# Mutating a minibinder against 4a-hydroxytetrahydrobiopterin dehydratase

The target is 4a-hydroxytetrahydrobiopterin dehydratase from Flavobacteriales.

Target sequence: MEWNVIDGKLVNNFKFKTQTELAQFLLKVANYADEINHHPDCKIHKAFQLEITLYSHDKNKITDLDHQLAQKIDTLL

Its site combines a helical face with neighbouring strands and loops, and is approached by a 75-residue minibinder.

Starting binder sequence: SNKKKAKAAAAAAEEEEEEDVVYAVNMSGADTAIEIMELVIEALEEIGKVSPKWKGLYESFKEVHSEYLEELAQQ

Predicted starting complex, target first:
């Protein structure tokens, strides 16, 4: 579970054994994003891997809110 | 030698399949968990028609989304 800075954004990748686990995880992430009104970008690779990208579009940079979201996401696994 | 060529072709094909990417796009201030799930489901529907692996993911998202909606309705 490592977040890396790629092209000025925080990026991490999560692999799942089952597709239901991926869907449940994304729902948990989305619910927390709703609570703080700050949402990630997501990509799904090979139907079992979720890539999450964090960035503050209103500030055009990575902010403390992105780091807060990254920390919370790490706890939702 | 033919076995090595077949393995190399299979590996190349797998790399090309890695370019199949589904996006869930967040819109500032407008997106909710339900909307995010709906966007993912919509994106998966087309690729699920041509790929059994992605169809399984599509079905998983639909099931999780439906269960979540039922939970919200009980609140």
């Amino acid at each position: 579970m490592e977040w890396n800075v790629i092209d000025g954004k925080l990026v991490n990748n999560f692999k799942f054994k089952t597709q239901t686990e991926l869907a449940q995880f994304l729902l948990k992430v989305a619910n927390y994003a709703d609570e703080i009104n700050h949402h990630p970008d997501c990509k799904i690779h090979k139907a079992f891997q979720l890539e999450i990208t964090l960035y503050s579009h209103d500030k055009n940079k990575i902010t403390d809110l992105d780091h807060q979201l990254a920390q919370k996401i790490d706890t939702l696994l | 030698s033919n076995k090595k060529k077949a393995k190399a072709a299979a590996a190349a094909a797998e790399e090309e399949e890695e370019e199949d990417v589904v996006y869930a796009v967040n819109m500032s201030g407008a997106d909710t968990a339900i909307e995010i799930m709906e966007l993912v489901i919509e994106a998966l529907e087309e690729i699920g028609k041509v790929s059994p692996k992605w169809k399984g993911l599509y079905e998983s998202f639909k099931e999780v989304h439906s269960e979540y909606l039922e939970e919200l309705a009980q609140q």

On the target, the helical face runs from Q19 to D34, and the strands and loops from H39 to F48. All structures here are computed, and each mutation's effect is inferred from the modelled interface rather than measured. Every mutant is made from, and compared with, the working design, meaning the best one so far.

## Y68E

Q: Y68, in the binder's third helix, rests against target L27 and hydrogen-bonds to N31. Is predicted binding lower or higher after Y68E?

A: Much lower, so the starting design stays. The mutant cannot be placed reliably on the target. The starting interface may be too fragile to tolerate trading this ring for a shorter, charged side chain.

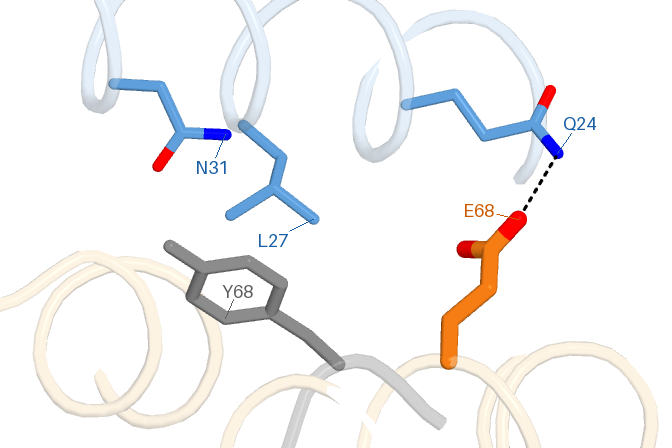
Y68E near target Q24, L27 and N31, with the old side chain gray, the new one orange and target residues blue. In every panel, a dashed line is a polar contact in that particular model; the text goes by what most predictions agree on, which may be fewer bonds.

## V21I and S60A

Q: Binder loop residue V21 grazes target I44 and H45, while S60 in helix 3 meets target Q19 and hydrogen-bonds to T20. Do V21I and S60A make the binder less effective in the prediction?

A: No, far more effective, and both enter the working design. I21 adds a faint contact with target K46, while A60 keeps Q19 and releases T20. Alanine's preference for helices or isoleucine's extra nonpolar surface could help, but their effects cannot be separated.

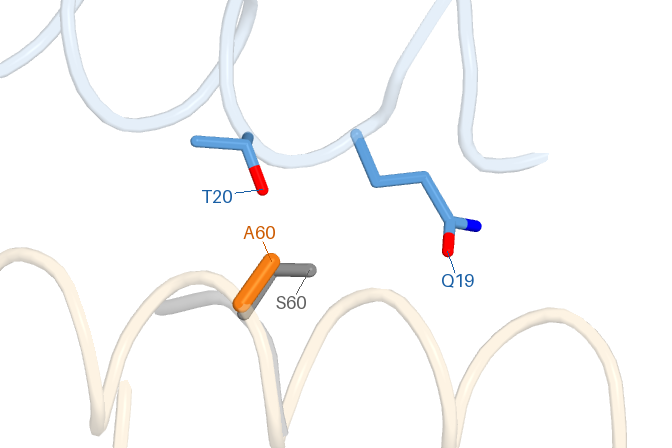
S60A beside target Q19 and T20.

## I47V

Q: I47, in binder helix 2, has no consistent contact with the target. Is predicted binding enhanced by I47V?

A: No, diminished, and I47 stays. V47 also sits apart from the target. Elsewhere, binder I36, W54 and V64 gain contacts with target A30, H45 and L27 respectively, while binder M27 loses target H39. These shifts don't explain the result, though the smaller side chain may loosen the binder's own packing.

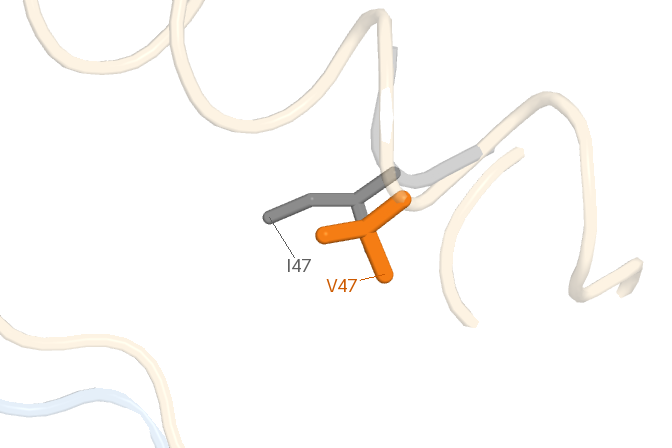
I47V, with no target residue near enough to draw.

## Y23D and K53E

Q: Y23, in the binder's strand, pairs backbone to backbone with target I44. K53, in helix 3, lies against target A47 and F48 and makes a backbone hydrogen bond to Q19. Would you keep or drop the mutant with Y23D and K53E?

A: Drop it; predicted binding suffers badly. No dependable bound arrangement emerges. Aspartate suits strands poorly, and glutamate offers less nonpolar length than lysine, so either mutation or both could be responsible.

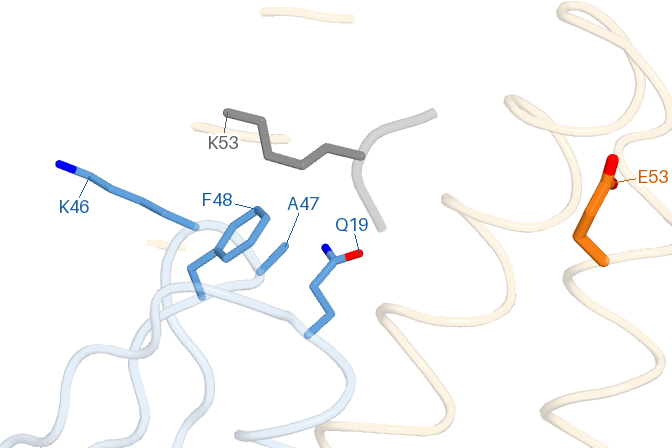
K53E laid onto the earlier design's pose, with target Q19, K46, A47 and F48.

## E63G and Y68G

Q: In binder helix 3, E63 brushes target T20, and Y68 contacts target L27 and hydrogen-bonds to N31. Is modelled binding lower or higher after E63G and Y68G?

A: Much lower, and neither is kept. Neither glycine holds a target contact. Binder V64 picks up target L27, but binder L57 loses target L22. Removing the side chains probably costs packing, and the glycines may also weaken the helix; neither can be blamed alone.

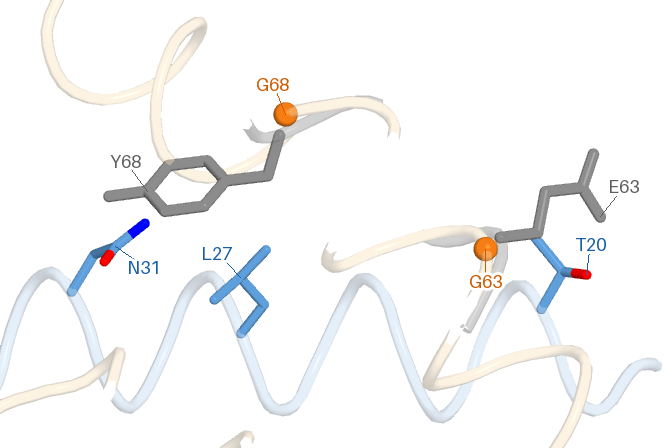
Y68G and E63G with target T20, L27 and N31.

## W54I

Q: W54, in binder helix 3, nestles against target I44, K46 and A47. Is W54I predicted to render the binder less effective?

A: Yes, far less effective, so W54 remains. I54 only skims target A47. Binder V22 and L57 lose target K43 and L22 respectively, although binder I36 gains target A30. Isoleucine is hydrophobic too, but apparently cannot span the surface that the broad indole ring covers.

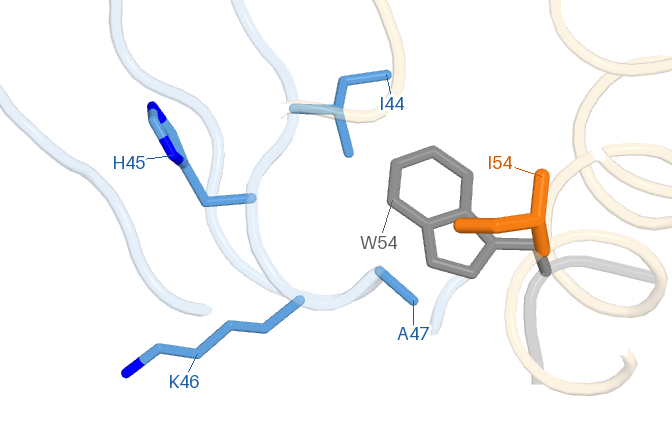
W54I with target I44, H45, K46 and A47.

## G56S

Q: G56, in binder helix 3, lightly touches target Q19. Does G56S enhance computed binding?

A: No, it is essentially unaltered, and G56 stays. Serine forms a hydrogen bond to target Q19, while binder L57 loses target L22. The new bond may do little more than replace one to water, or the lost packing may offset it.

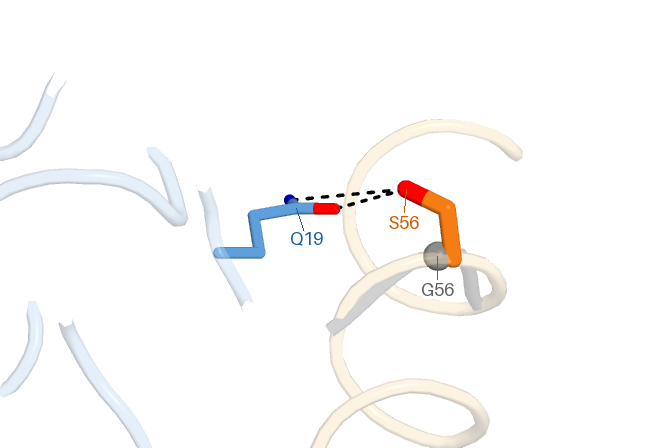
G56S next to target Q19.

## E17N

Q: E17, in binder helix 1, makes no lasting target contact. Would you keep E17N or drop it?

A: Keep it; predicted binding improves, and it joins the working design. N17 makes no lasting contact either. Binder I36 gains target A30, but that also happens with I47V and W54I, so the contacts offer no clear explanation. Removing a charge from a run of glutamates may ease repulsion within the binder.

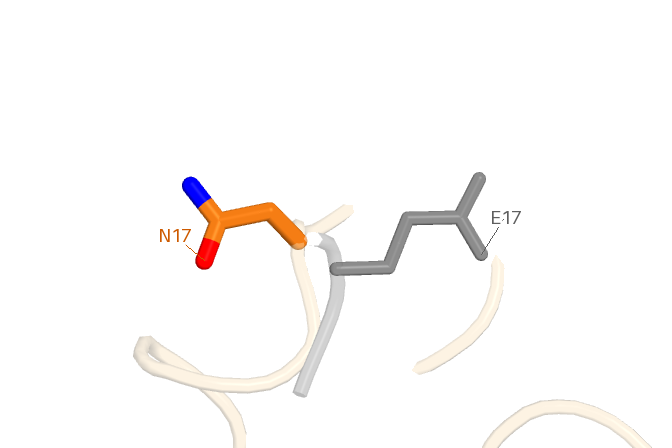
E17N, with no target residue close enough to show.

## A24E

Q: A24, in the binder's strand, has only glancing contact with target C42 and K43. Is predicted binding lower or higher after A24E?

A: Neither; it is essentially the same, and A24 is retained. E24 lies against target K43 but also near the like-charged D41, and binder M27 loses target A30. The favourable and unfavourable changes plausibly cancel.

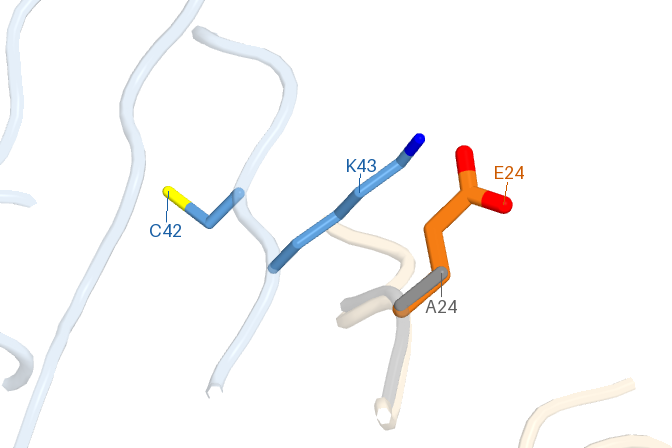
A24E beside target C42 and K43.

## I36L

Q: I36, in binder helix 2, now sits against target A30. Does I36L make the binder less effective in the model?

A: No, more effective, and the working design takes it on. L36 only grazes target A30, and binder M27 loses target L26 and C42, so the contacts don't account for the gain. Leucine, which is unbranched at its beta carbon, may fit the helix better.

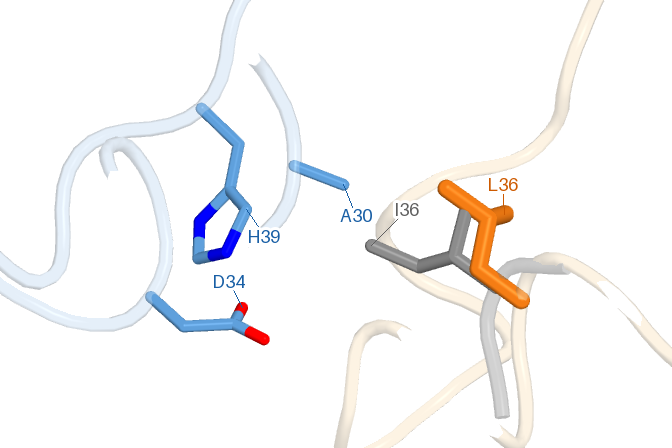
I36L with target A30, D34 and H39.

## T32S and Y68E

Q: Binder loop residue T32 brushes target D34, while Y68 still meets target L27 and hydrogen-bonds to N31. Is predicted binding enhanced by T32S with Y68E?

A: No, essentially unaltered, and neither is adopted. S32 still brushes target D34, E68 keeps L27 without the N31 bond, and binder M27 regains target C42. Y68E is very costly in the starting design, so the improved working design may be better able to spare the tyrosine, though this pair alone cannot exclude help from T32S.

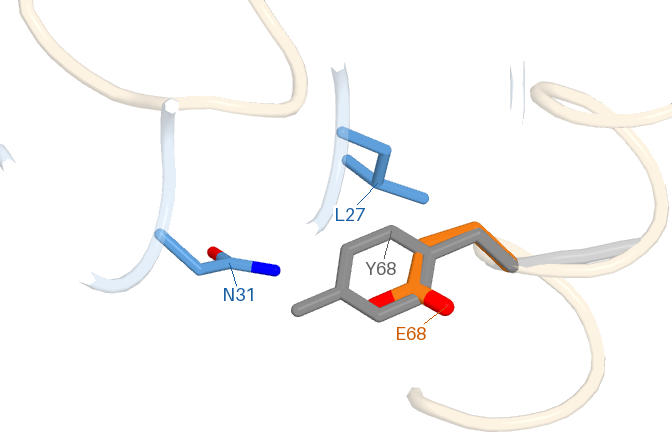
Y68E beside target L27 and N31.

## T32S

Q: Binder T32 makes only its light loop contact with target D34. Would you keep or drop T32S alone?

A: Either way; predicted binding hardly shifts, and the working design retains T32. Serine touches target D34 just as lightly, suggesting that threonine's methyl group matters little. T32S is therefore unlikely to be what offsets Y68E in the previous mutant.

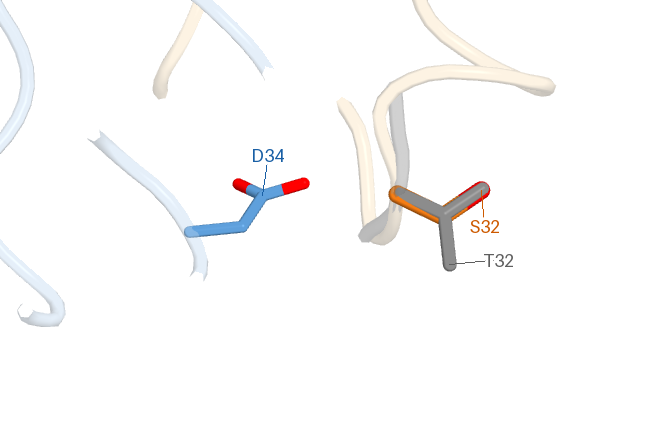
T32S next to target D34.

## K53A and F61P

Q: In binder helix 3, K53 contacts target Q19, A47 and F48, and F61 sits among target L22, A23, L26 and I44. Is computed binding lower or higher after K53A and F61P?

A: Far lower, and both are discarded. A53 has no stable contact, and P61 merely skims target Q19 and A23. Binder Y23 loses its backbone bond to target I44, and binder L57 loses its Q19 bond and I44 packing. New contacts from binder A24, L36 and W54 don't compensate. Proline likely distorts the helix and vacates a hydrophobic patch, but K53A may share the blame.

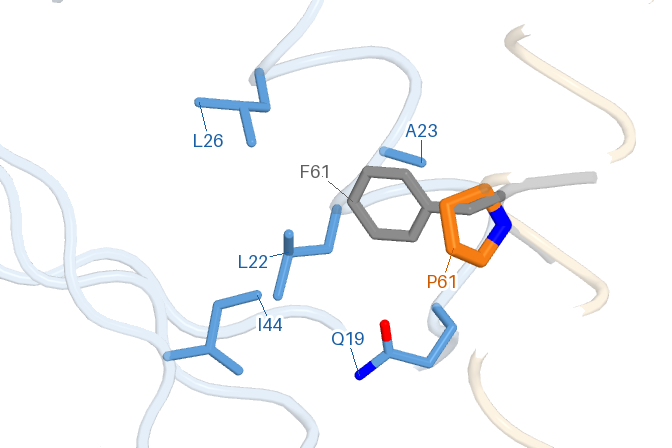
F61P with target Q19, L22, A23, L26 and I44.

## E18D and T32S

Q: E18, in binder helix 1, has no persistent target contact in the working design, and loop residue T32 grazes target D34. Are E18D and T32S expected to make the binder less effective?

A: No, about equally effective, and neither is carried forward. D18 stays clear, S32 grazes target D34, and binder M27 regains target L26. Both mutations preserve the chemistry of peripheral residues, which probably explains the tolerance.

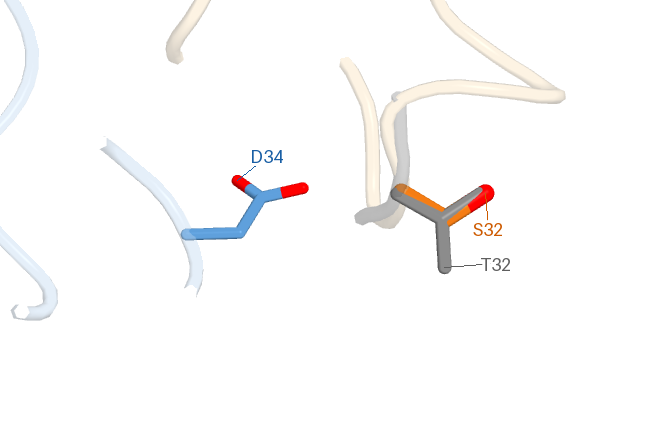
T32S with target D34.

## E63K

Q: E63, in binder helix 3, just reaches target T20. Is modelled binding enhanced by E63K?

A: No, essentially unchanged, so E63 stays. K63 loses that faint contact, and binder M27 picks up target C42. Charge seems unimportant here, which hints that the earlier double glycine mutant suffers from helix flexibility or the loss at position 68.

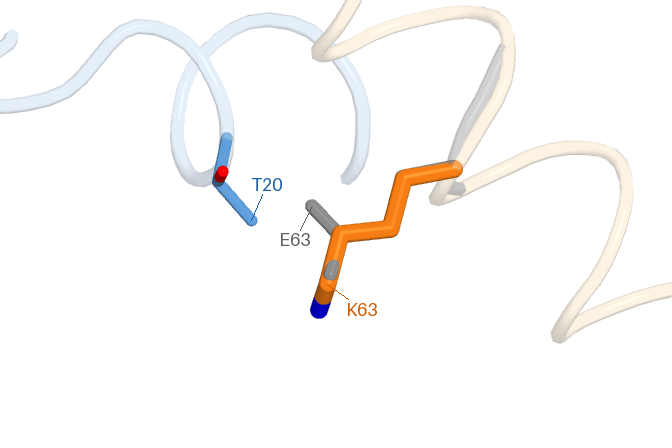
E63K near target T20.

## V22E

Q: V22, in the binder's strand, lies against target K43 and H45. Would you keep V22E or drop it?

A: Drop it; predicted binding falls sharply. E22 only brushes target H45 and K46. Binder V25 and L57 lose packing against target C42 and I44 respectively, although binder A24, L36 and W54 gain contacts. Despite the nearby lysines, this spot seems to favour valine's compact, strand-friendly shape over an opposite charge.

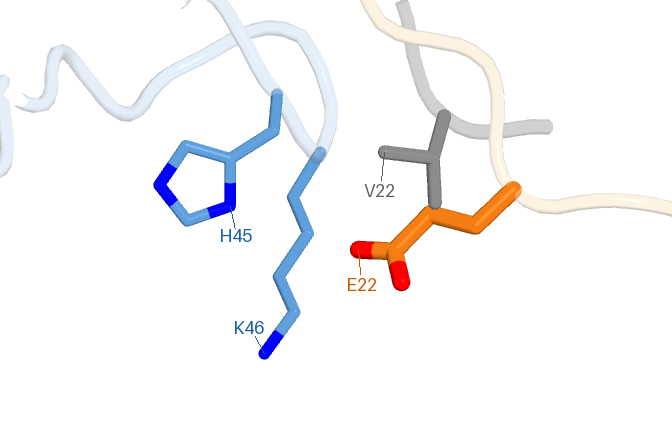
V22E with target H45 and K46, the old binder laid onto the new pose.

## E19D

Q: E19, in binder helix 1, makes slight contact with target K46. Is predicted binding lower or higher after E19D?

A: Neither; it is about the same, and E19 remains. D19 keeps the slight contact and the negative charge, so side-chain length probably matters little here.

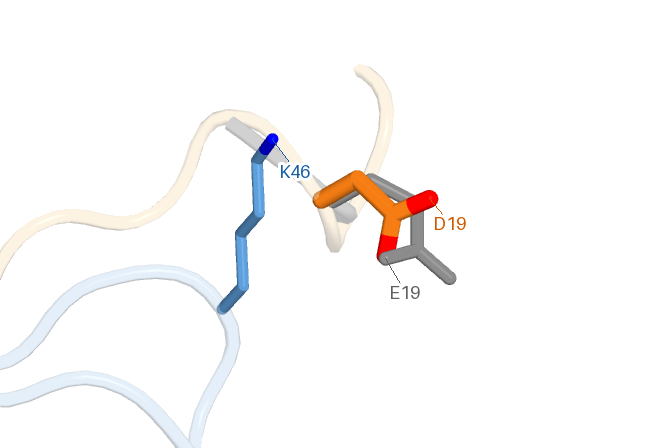
E19D near target K46.

## The resulting design

The best design overall carries E17N, V21I, I36L and S60A. Its interface is confidently modelled, and it is predicted to bind far better than the start.

Final binder sequence: SNKKKAKAAAAAAEEENEEDIVYAVNMSGADTAIELMELVIEALEEIGKVSPKWKGLYEAFKEVHSEYLEELAQQ

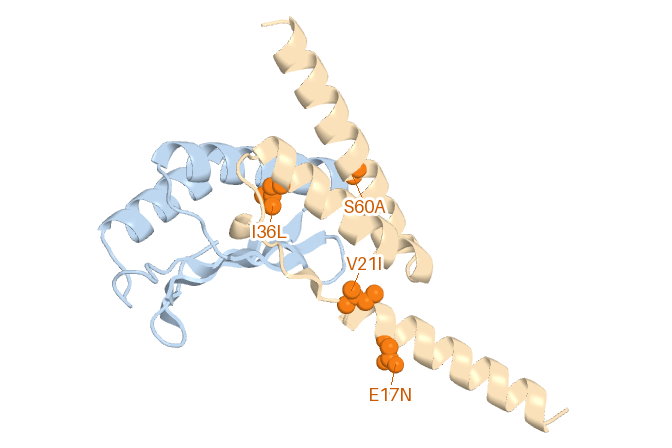
The whole final complex, with the target pale blue, the binder pale orange and side chains that differ from the start as orange spheres.

## What this target wants from a binder

The predictions favour a helix that presents large hydrophobic side chains. Binder W54 covers target I44, K46 and A47, where isoleucine is a poor substitute, while binder L57 and F61 meet target L22 and I44. Binder K53 lies along target A47 and F48, although its contribution and that of F61 are never isolated. Binder Y68 reaches target L27 and N31, and the need for tyrosine there appears to depend on the rest of the design.

Alongside that helix, binder Y23 and V25 pair their backbones with target I44 and C42, and nonpolar V22 is strongly preferred to glutamate. Binder M27, A33 and M37, none of them mutated, add nonpolar contacts around target L27, A30 and P40.

The predictions also favour I21 with A60, as well as N17 and L36, binder residues that touch the target little or not at all. They give no reward for the added hydrogen bond at binder position 56 or the charge changes at 24 and 63. They argue against shrinking binder W54 or I47 and against an acid at 22. On the evidence of paired mutations, they also discourage acids at 23 and 53, and new glycines or proline in helix 3.